A tyrosine on a helical stretch of the Nitrosomonas cell division protein ZapA sits at the centre of this site, one turn away from a glycine.

The target sequence is: MSSEKSITVKILGCEFSMSCTKEEREGLLYAVSYLDQKIQHIKNEGKIVGNEQIAIVAALQIAHELLTLRSVESFDMSEFKRRIKIIESKLDELLPRKES

The starting antibody Fv is: VH: EVQLVQSGAEVKKPGESLKISCKGSGYDIGQSDIGWVRQMPGEGLEWLGIIYPRVNMKKYSPSFQGQVTISVDKSINTAYLHWSSLKASDTAMYFCARTRIRFQGFGLHILGMDPWGQGTLVTVSS VL: EIQMTQSPSTLSASVGDRVTITCRASQSISNYLAWYQQKPGKAPKLLIYKASNLHSGVPSRFSASGSGTEFTLTISGLQPDDFATYYCQQGYSTPVAFGQGTKVEIK

Folding the sequences together gives this model.
Amino acid sequence: MSSEKSITVKILGCEFSMSCTKEEREGLLYAVSYLDQKIQHIKNEGKIVGNEQIAIVAALQIAHELLTLRSVESFDMSEFKRRIKIIESKLDELLPRKES
Amino acid sequence: EVQLVQSGAEVKKPGESLKISCKGSGYDIGQSDIGWVRQMPGEGLEWLGIIYPRVNMKKYSPSFQGQVTISVDKSINTAYLHWSSLKASDTAMYFCARTRIRFQGFGLHILGMDPWGQGTLVTVSS
Amino acid sequence: EIQMTQSPSTLSASVGDRVTITCRASQSISNYLAWYQQKPGKAPKLLIYKASNLHSGVPSRFSASGSGTEFTLTISGLQPDDFATYYCQQGYSTPVAFGQGTKVEIK
Repeated sequence: MSSEKSITVKILGCEFSMSCTKEEREGLLYAVSYLDQKIQHIKNEGKIVGNEQIAIVAALQIAHELLTLRSVESFDMSEFKRRIKIIESKLDELLPRKES
Repeated sequence: EVQLVQSGAEVKKPGESLKISCKGSGYDIGQSDIGWVRQMPGEGLEWLGIIYPRVNMKKYSPSFQGQVTISVDKSINTAYLHWSSLKASDTAMYFCARTRIRFQGFGLHILGMDPWGQGTLVTVSS
Repeated sequence: EIQMTQSPSTLSASVGDRVTITCRASQSISNYLAWYQQKPGKAPKLLIYKASNLHSGVPSRFSASGSGTEFTLTISGLQPDDFATYYCQQGYSTPVAFGQGTKVEIK
């Protein structure tokens, strides 16, 4: 790994000092901006007040996104449908696609 | 079909500003990343910068920092390249391109650019 | 900044030939390298991503390999449509950098 540096980021008005390599800096800043976008959206809706509650809701939204992504990856409906079509085609050949 | 359609060719004088549009078709430009590349006549490709619309973050090539601004208007599915004060040496073909990124830990990597806009020729002469 | 150097700058070949283009990085870029084909007056077309993966719709006569600092693009059985300029592009980190290009010309 190249040399590590400290960067300071601001989330919910709080400063955080974090170590990262130069190669990780842009990706870390991307992640901070992603979280900040969630936070600003929650604030703008005006339904939740208090930094702790806003942070928890943002974390739950991110957790939901993660779990939704993992559900799609573990059961790929498009791949499933494609495989069914292949089987049907082969059966039709005896008695008969998806993709790209 | 996913496409990027750019504004038409422009003839400019030194000192004038430039605004090139890049309209997404067949996809939501706000859900992907857009890079900008220029090519001077007879020369190679020069990367100008990228915008990450999901996080409203931008990165410019150090060679063009302070001369160029990249933006996105999500409401009309359009990215923009702004050039503040043109010189004759800025005569080039300007391209936008959808850029795919990948994270490895916090390492942000560029996989490639596809599709590209058709290009906007900008001629800067007196 | 990461710099990319292509060789050769120009290459003369005939239909049916096997041609190889080399791209070198100033530091390791792992496998984050893409290859593009560009014809005059047209936008570049993505051929290869992540050093060796063929982009959708690209003919199988194109192949690529490499990691770290040295990468190659190979066209096996050159066709008339393949006379163009080819660029490599590092994607390990921004700012993104392109090689200076390799023009493949008819012999």

All structures and binding changes here come from a model's assessment of each variant's interface, so they are computed rather than measured. Numbering runs sequentially along each chain, not by an antibody scheme. Binder residues are marked HC (heavy chain) or LC (light chain), and unmarked residues are ZapA's.

That tyrosine, Tyr30, starts out surrounded by HC Tyr52, HC Val55 and HC Met57 of CDR-H2 and by HC Ile101, HC Phe103 and HC Leu108 of CDR-H3. The glycine, Gly27, forms a backbone hydrogen bond with HC Phe106. This design is our first baseline.

## Step 1: Tryptophan in CDR-H3

HC Phe103 to Trp is predicted to impair binding. The indole lies against Gly27 and Tyr30 as the phenyl ring did, but HC Phe106 loses its packing against Gly27, and HC Leu108 against Glu26. The larger ring probably crowds its neighbours.

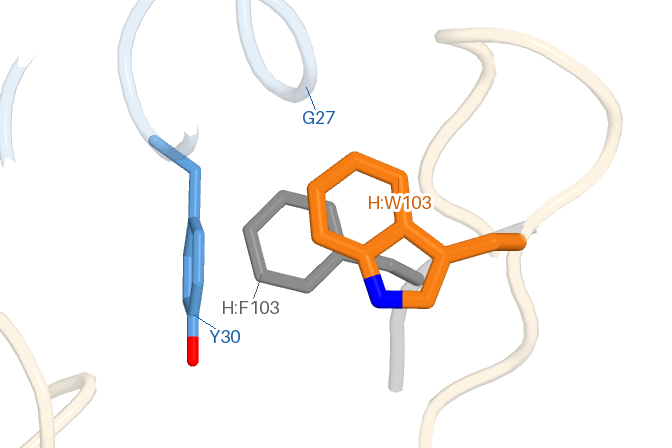
HC Phe103 to Trp, with the old side chain gray, the new one orange, and target residues Gly27 and Tyr30 blue. Each close-up shows one of several predicted models, with close polar atoms joined by dashes; the description keeps to bonds found in a majority of the models.

## Step 2: Leucine at HC 103

With HC Phe103 to Leu, predicted binding is reduced. Leucine keeps Tyr30 but gives up Gly27. Glycine leaves the helix backbone exposed, and a flat ring may cover that surface better than a branched chain.

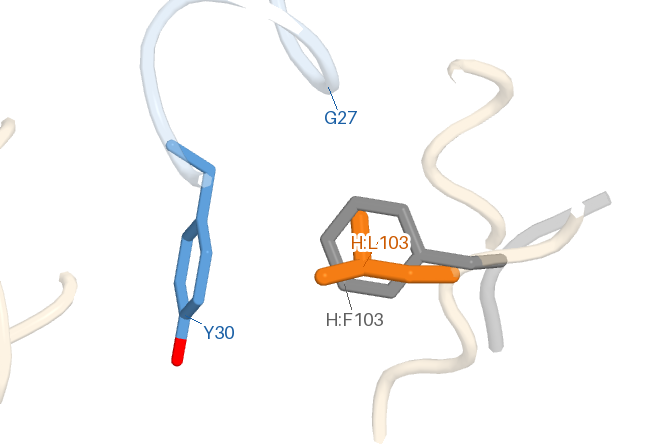
HC Phe103 to Leu beside Gly27 and Tyr30.

## Step 3: Around Tyr30

Together, HC Tyr52 to Pro, HC Val55 to Met and HC Leu108 to Phe are predicted to be strongly deleterious. All three original residues touch Tyr30, and proline cannot replace the hydrogen bond from HC Tyr52 to Glu26. The variant cannot be placed reliably, and no single mutation can be blamed.

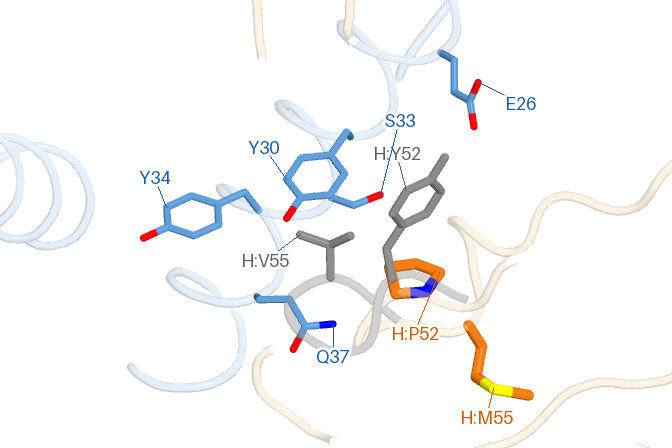
HC Val55 to Met and HC Tyr52 to Pro, overlaid on the earlier pose near Glu26, Tyr30 and Tyr34.

## Step 4: Two aromatics and an isoleucine

The combination of HC Tyr52 to Ala, HC Ile101 to Leu and HC Phe106 to Asp badly underperforms in silico. No dependable pose emerges. In the baseline, the first two touch Tyr30, while HC Phe106 spans Glu24, Gly27, Leu28 and Ala31. Removing two rings and putting a carboxylate near Glu24 could both contribute.

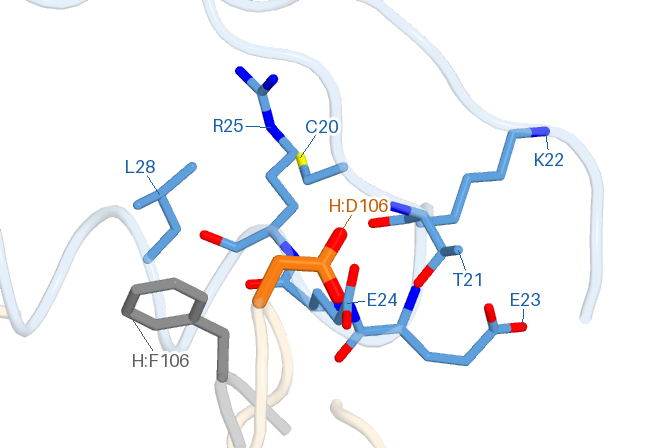
HC Phe106 to Asp, overlaid on the earlier pose near Glu23, Glu24 and Leu28.

## Step 5: Asparagine at HC 103

HC Phe103 to Asn is predicted to impair binding severely. The amide only grazes Gly27 and Tyr30, and HC Phe106 loses Ala31. A short polar group seems unable to fill this space or support the neighbouring ring.

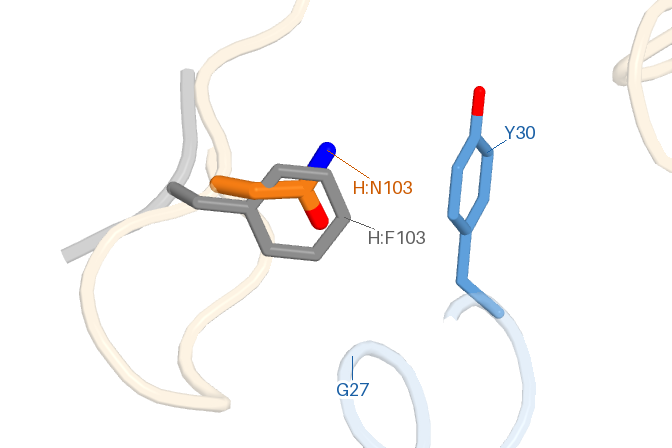
HC Phe103 to Asn with Gly27 and Tyr30.

## Step 6: Both heavy-chain loops

Predicted binding is greatly reduced by HC Val55 to Trp, HC Asn56 to Leu and HC Gly107 to Tyr together. The valine sits against Tyr30, Ser33 and Tyr34, whereas the other two only brush ZapA. The added bulk may not fit, though the new pose is too uncertain to tell.

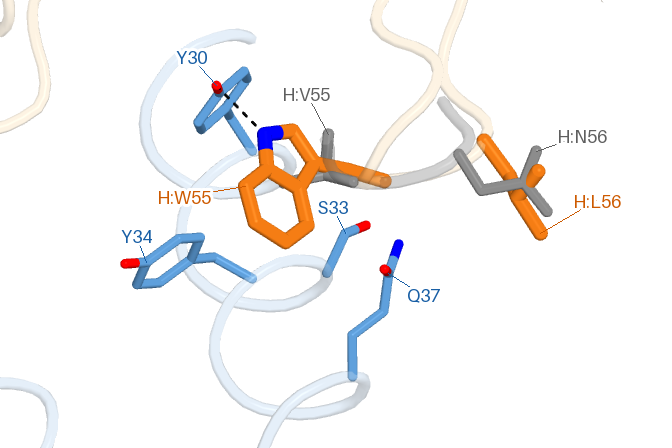
HC Val55 to Trp and HC Asn56 to Leu near Tyr30, Ser33, Tyr34 and Gln37.

## Step 7: Valine at HC 103

HC Phe103 to Val underperforms in silico by a wide margin. Valine reaches Tyr30 but not Gly27, and a new contact between HC Lys59 and Glu26 does not compensate. Being hydrophobic is apparently not enough here.

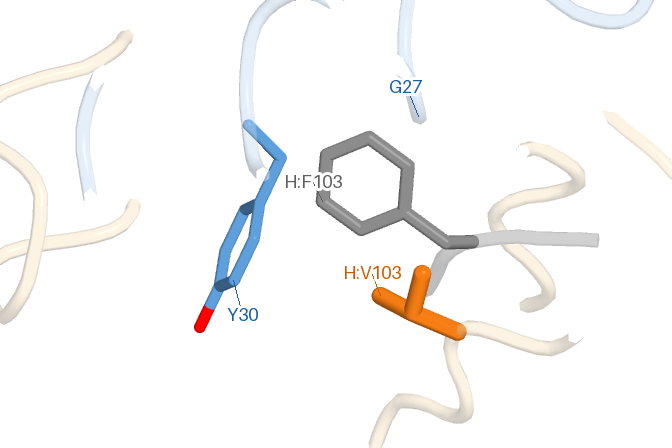
HC Phe103 to Val alongside Gly27 and Tyr30.

## Step 8: Three CDRs

HC Arg54 to Trp, HC Phe106 to Met and LC Thr94 to Tyr are jointly predicted to be highly deleterious. They replace the ring over Gly27 and two hydrogen-bonding residues, the arginine at Tyr34 and the threonine at Glu26. Any of these could matter, and there is no trustworthy pose to consult.

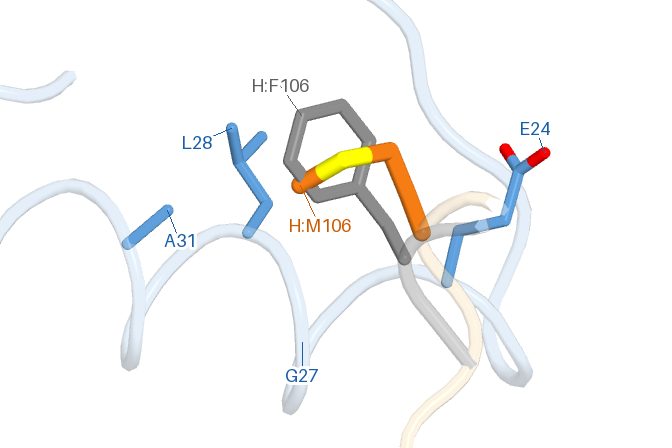
HC Phe106 to Met with Glu24, Gly27, Leu28 and Ala31.

## Step 9: Isoleucine at HC 103

HC Phe103 to Ile is predicted to be deleterious. As with valine, Tyr30 is kept, Gly27 is lost and HC Lys59 meets Glu26. The contacts do not explain why the penalty is smaller than valine's, though isoleucine, like leucine, offers more nonpolar volume.

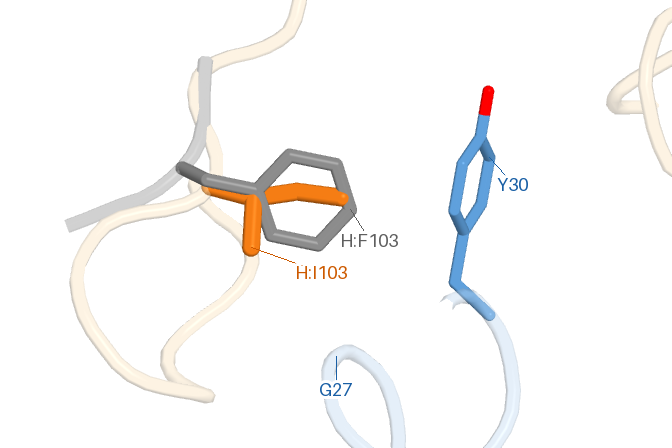
HC Phe103 to Ile next to Gly27 and Tyr30.

## Step 10: Alanine at HC 103

For HC Phe103 to Ala, predicted binding is sharply reduced. With a methyl group replacing the ring that covers Gly27 and Tyr30, the Fv can no longer be placed with confidence. This suggests that the ring anchors the interface.

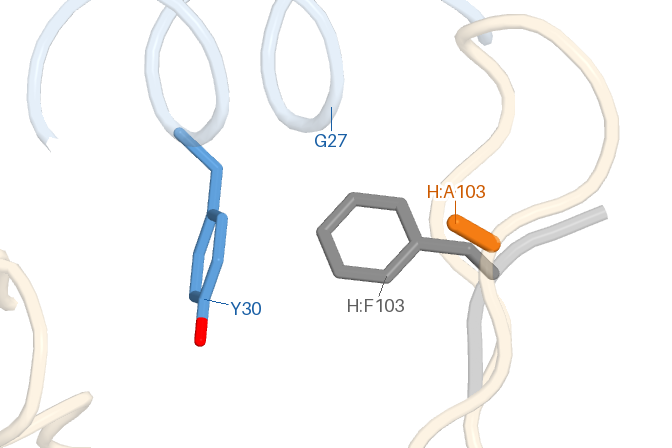
HC Phe103 to Ala, shown with Gly27 and Tyr30.

## Step 11: Isoleucine in CDR-L3

LC Ser93 to Ile is predicted to improve binding and joins the baseline. Serine has no consistent contact, whereas isoleucine rests against Lys22 and Glu23. Both are charged at their tips, but their methylene stems plausibly give it a nonpolar surface.

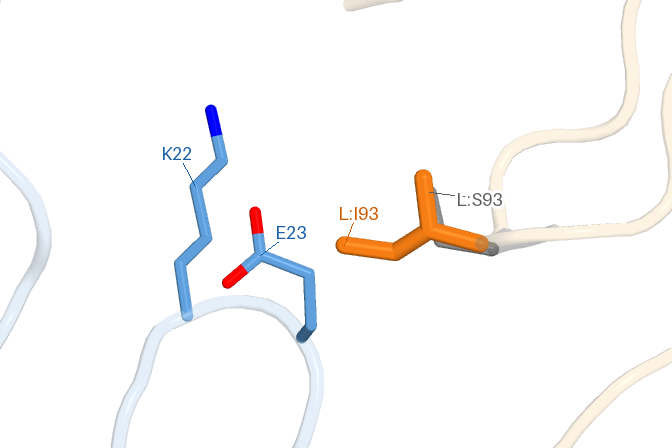
LC Ser93 to Ile near Lys22 and Glu23, with the old binder overlaid on the new pose.

## Step 12: Conservative exchanges

Against the new baseline, HC Tyr27 to Phe, HC Val55 to Leu and LC Ile93 to Val are predicted to impair binding greatly. The pose shifts, the leucine adds Gln37 to its contacts, and LC Val93 loses Lys22. HC 27, in CDR-H1, stays off the interface. These modest differences do not readily explain so large a drop.

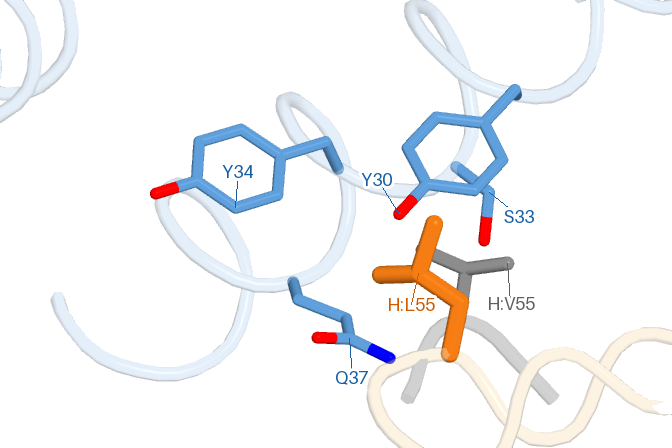
HC Val55 to Leu with Tyr30, Ser33, Tyr34 and Gln37.

## Step 13: CDR-H3 and CDR-L1

A variant carrying HC Arg98 to His, HC Phe103 to Thr and LC Gln27 to Lys heavily underperforms in silico. Threonine lets go of Gly27 and Tyr30, while HC Phe106 loses Ala31 and Gly27, backbone hydrogen bond included. The other two positions have little or no contact to lose. The earlier steps make threonine the likely cause, although it is not isolated here.

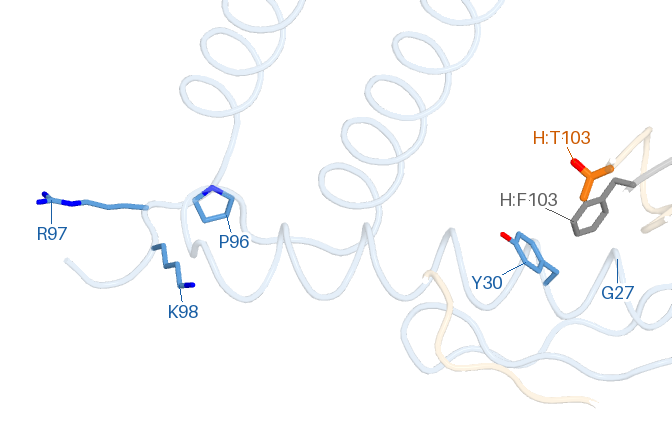
HC Phe103 to Thr with target residues including Gly27 and Tyr30.

## Step 14: An isomer at HC 111

HC Leu111 to Ile is predicted to be neutral and is not kept. Neither side chain engages ZapA steadily from this part of CDR-H3.

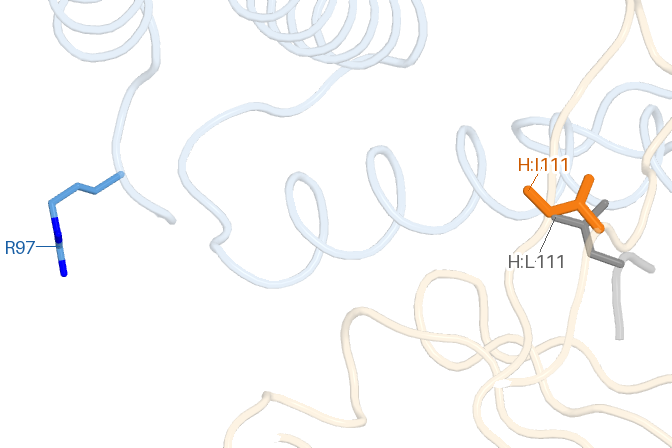
HC Leu111 to Ile with the target's Arg97.

## Step 15: Charges in CDR-H3

The trio of HC Ile101 to Arg, HC Arg102 to Glu and HC Gly107 to Arg outperforms the baseline in silico, and all three are carried forward. The pose shifts. Where the baseline's isoleucine only skims Tyr30, HC Arg101 packs against it and forms a hydrogen bond. HC Arg107 lies along Glu23 and Glu24, which the glycine hardly reached and whose charge should suit it. HC 102 has no stable contact either way. The new arginines offer a reasonable explanation, but the credit belongs to the set.

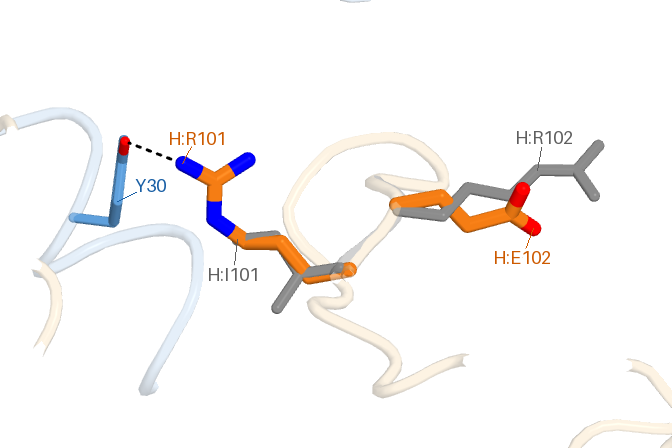
HC Ile101 to Arg and HC Arg102 to Glu with Tyr30, the old binder overlaid on the new pose.

## Step 16: Arginine at HC 104

With HC Gln104 to Arg, predicted binding is essentially unchanged, so the baseline stands. Neither residue makes a lasting contact, suggesting that extra positive charge in CDR-H3 does little without a partner.

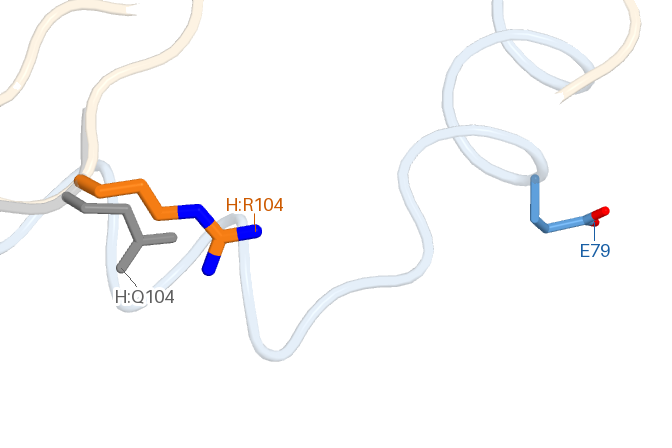
HC Gln104 to Arg with the target's Glu79.

## Step 17: Three interface positions

HC Tyr52 to Ile, HC Phe106 to Tyr and HC Arg107 to Pro are predicted to be severely deleterious. The pose is unreliable, so we can only infer why. The mutations remove a hydrogen bond to Glu26, add a hydroxyl to the ring facing Leu28 and Ala31, and replace the partner of Glu23 and Glu24 with a rigid, uncharged residue.

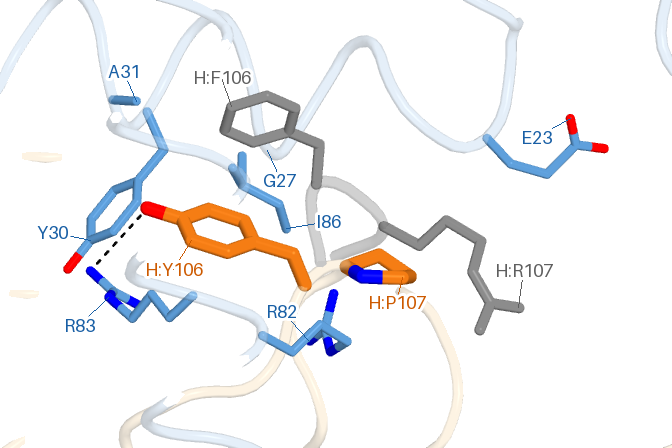
HC Phe106 to Tyr and HC Arg107 to Pro with Glu23, Gly27, Tyr30 and Ala31.

## Step 18: Valine in CDR-H2

HC Lys58 to Val is predicted to be neutral and is set aside. Unlike its neighbour HC Met57, this position makes no persistent contact with either side chain.

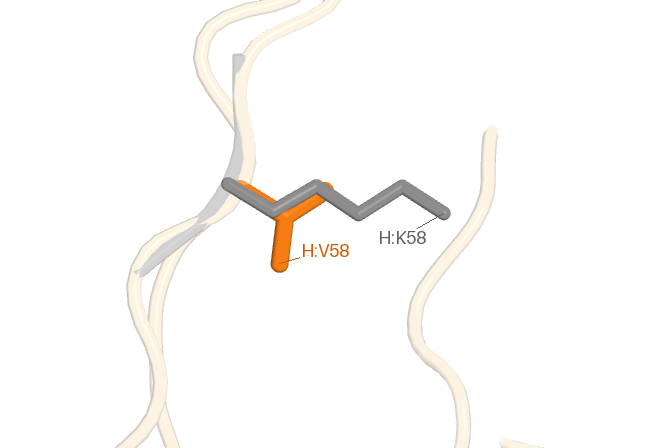
HC Lys58 to Val, with the old binder overlaid on the new pose and no target residue close enough to draw.

## What the predictions favor

The best design comes from step 15 and carries LC Ser93 to Ile, HC Ile101 to Arg, HC Arg102 to Glu and HC Gly107 to Arg. It outperforms the start in silico, and its interface is predicted with moderate confidence.

Its sequence is: VH: EVQLVQSGAEVKKPGESLKISCKGSGYDIGQSDIGWVRQMPGEGLEWLGIIYPRVNMKKYSPSFQGQVTISVDKSINTAYLHWSSLKASDTAMYFCARTRREFQGFRLHILGMDPWGQGTLVTVSS VL: EIQMTQSPSTLSASVGDRVTITCRASQSISNYLAWYQQKPGKAPKLLIYKASNLHSGVPSRFSASGSGTEFTLTISGLQPDDFATYYCQQGYITPVAFGQGTKVEIK

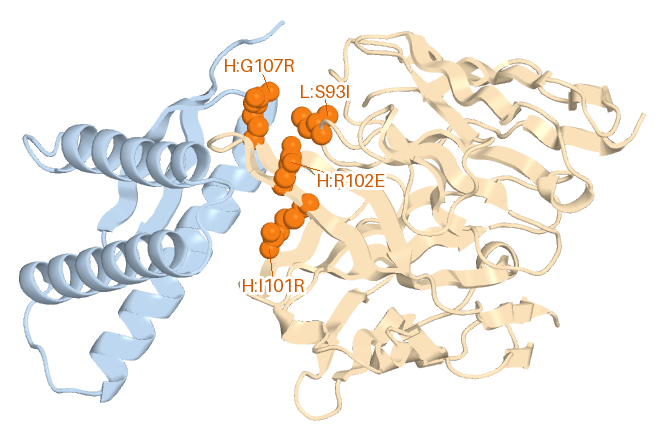
The final complex, with ZapA pale blue, the binder pale orange and side chains that differ from the start as orange spheres.

The predictions favor a nonpolar core over Gly27 and Tyr30, built from HC Phe103, HC Phe106 and HC Leu108 and flanked by HC Val55 and HC Met57. The evidence is firmest at HC 103, where phenylalanine beats every replacement tried: large hydrophobic residues cost less, and small or polar ones cost most.

Around that core they favor hydroxyl donors for Glu26 (HC Tyr52 and LC Thr94), an aliphatic side chain against Lys22 and Glu23 (LC Ile93), and arginines at Tyr30 (HC Arg101) and at Glu23 and Glu24 (HC Arg107). Of these, only LC Ile93 is tested alone. They argue against resizing HC Phe103, disturbing the backbone hydrogen bond to Gly27, or replacing several established contacts at once. The predicted gains come where the binder is close to ZapA but has yet to engage it fully.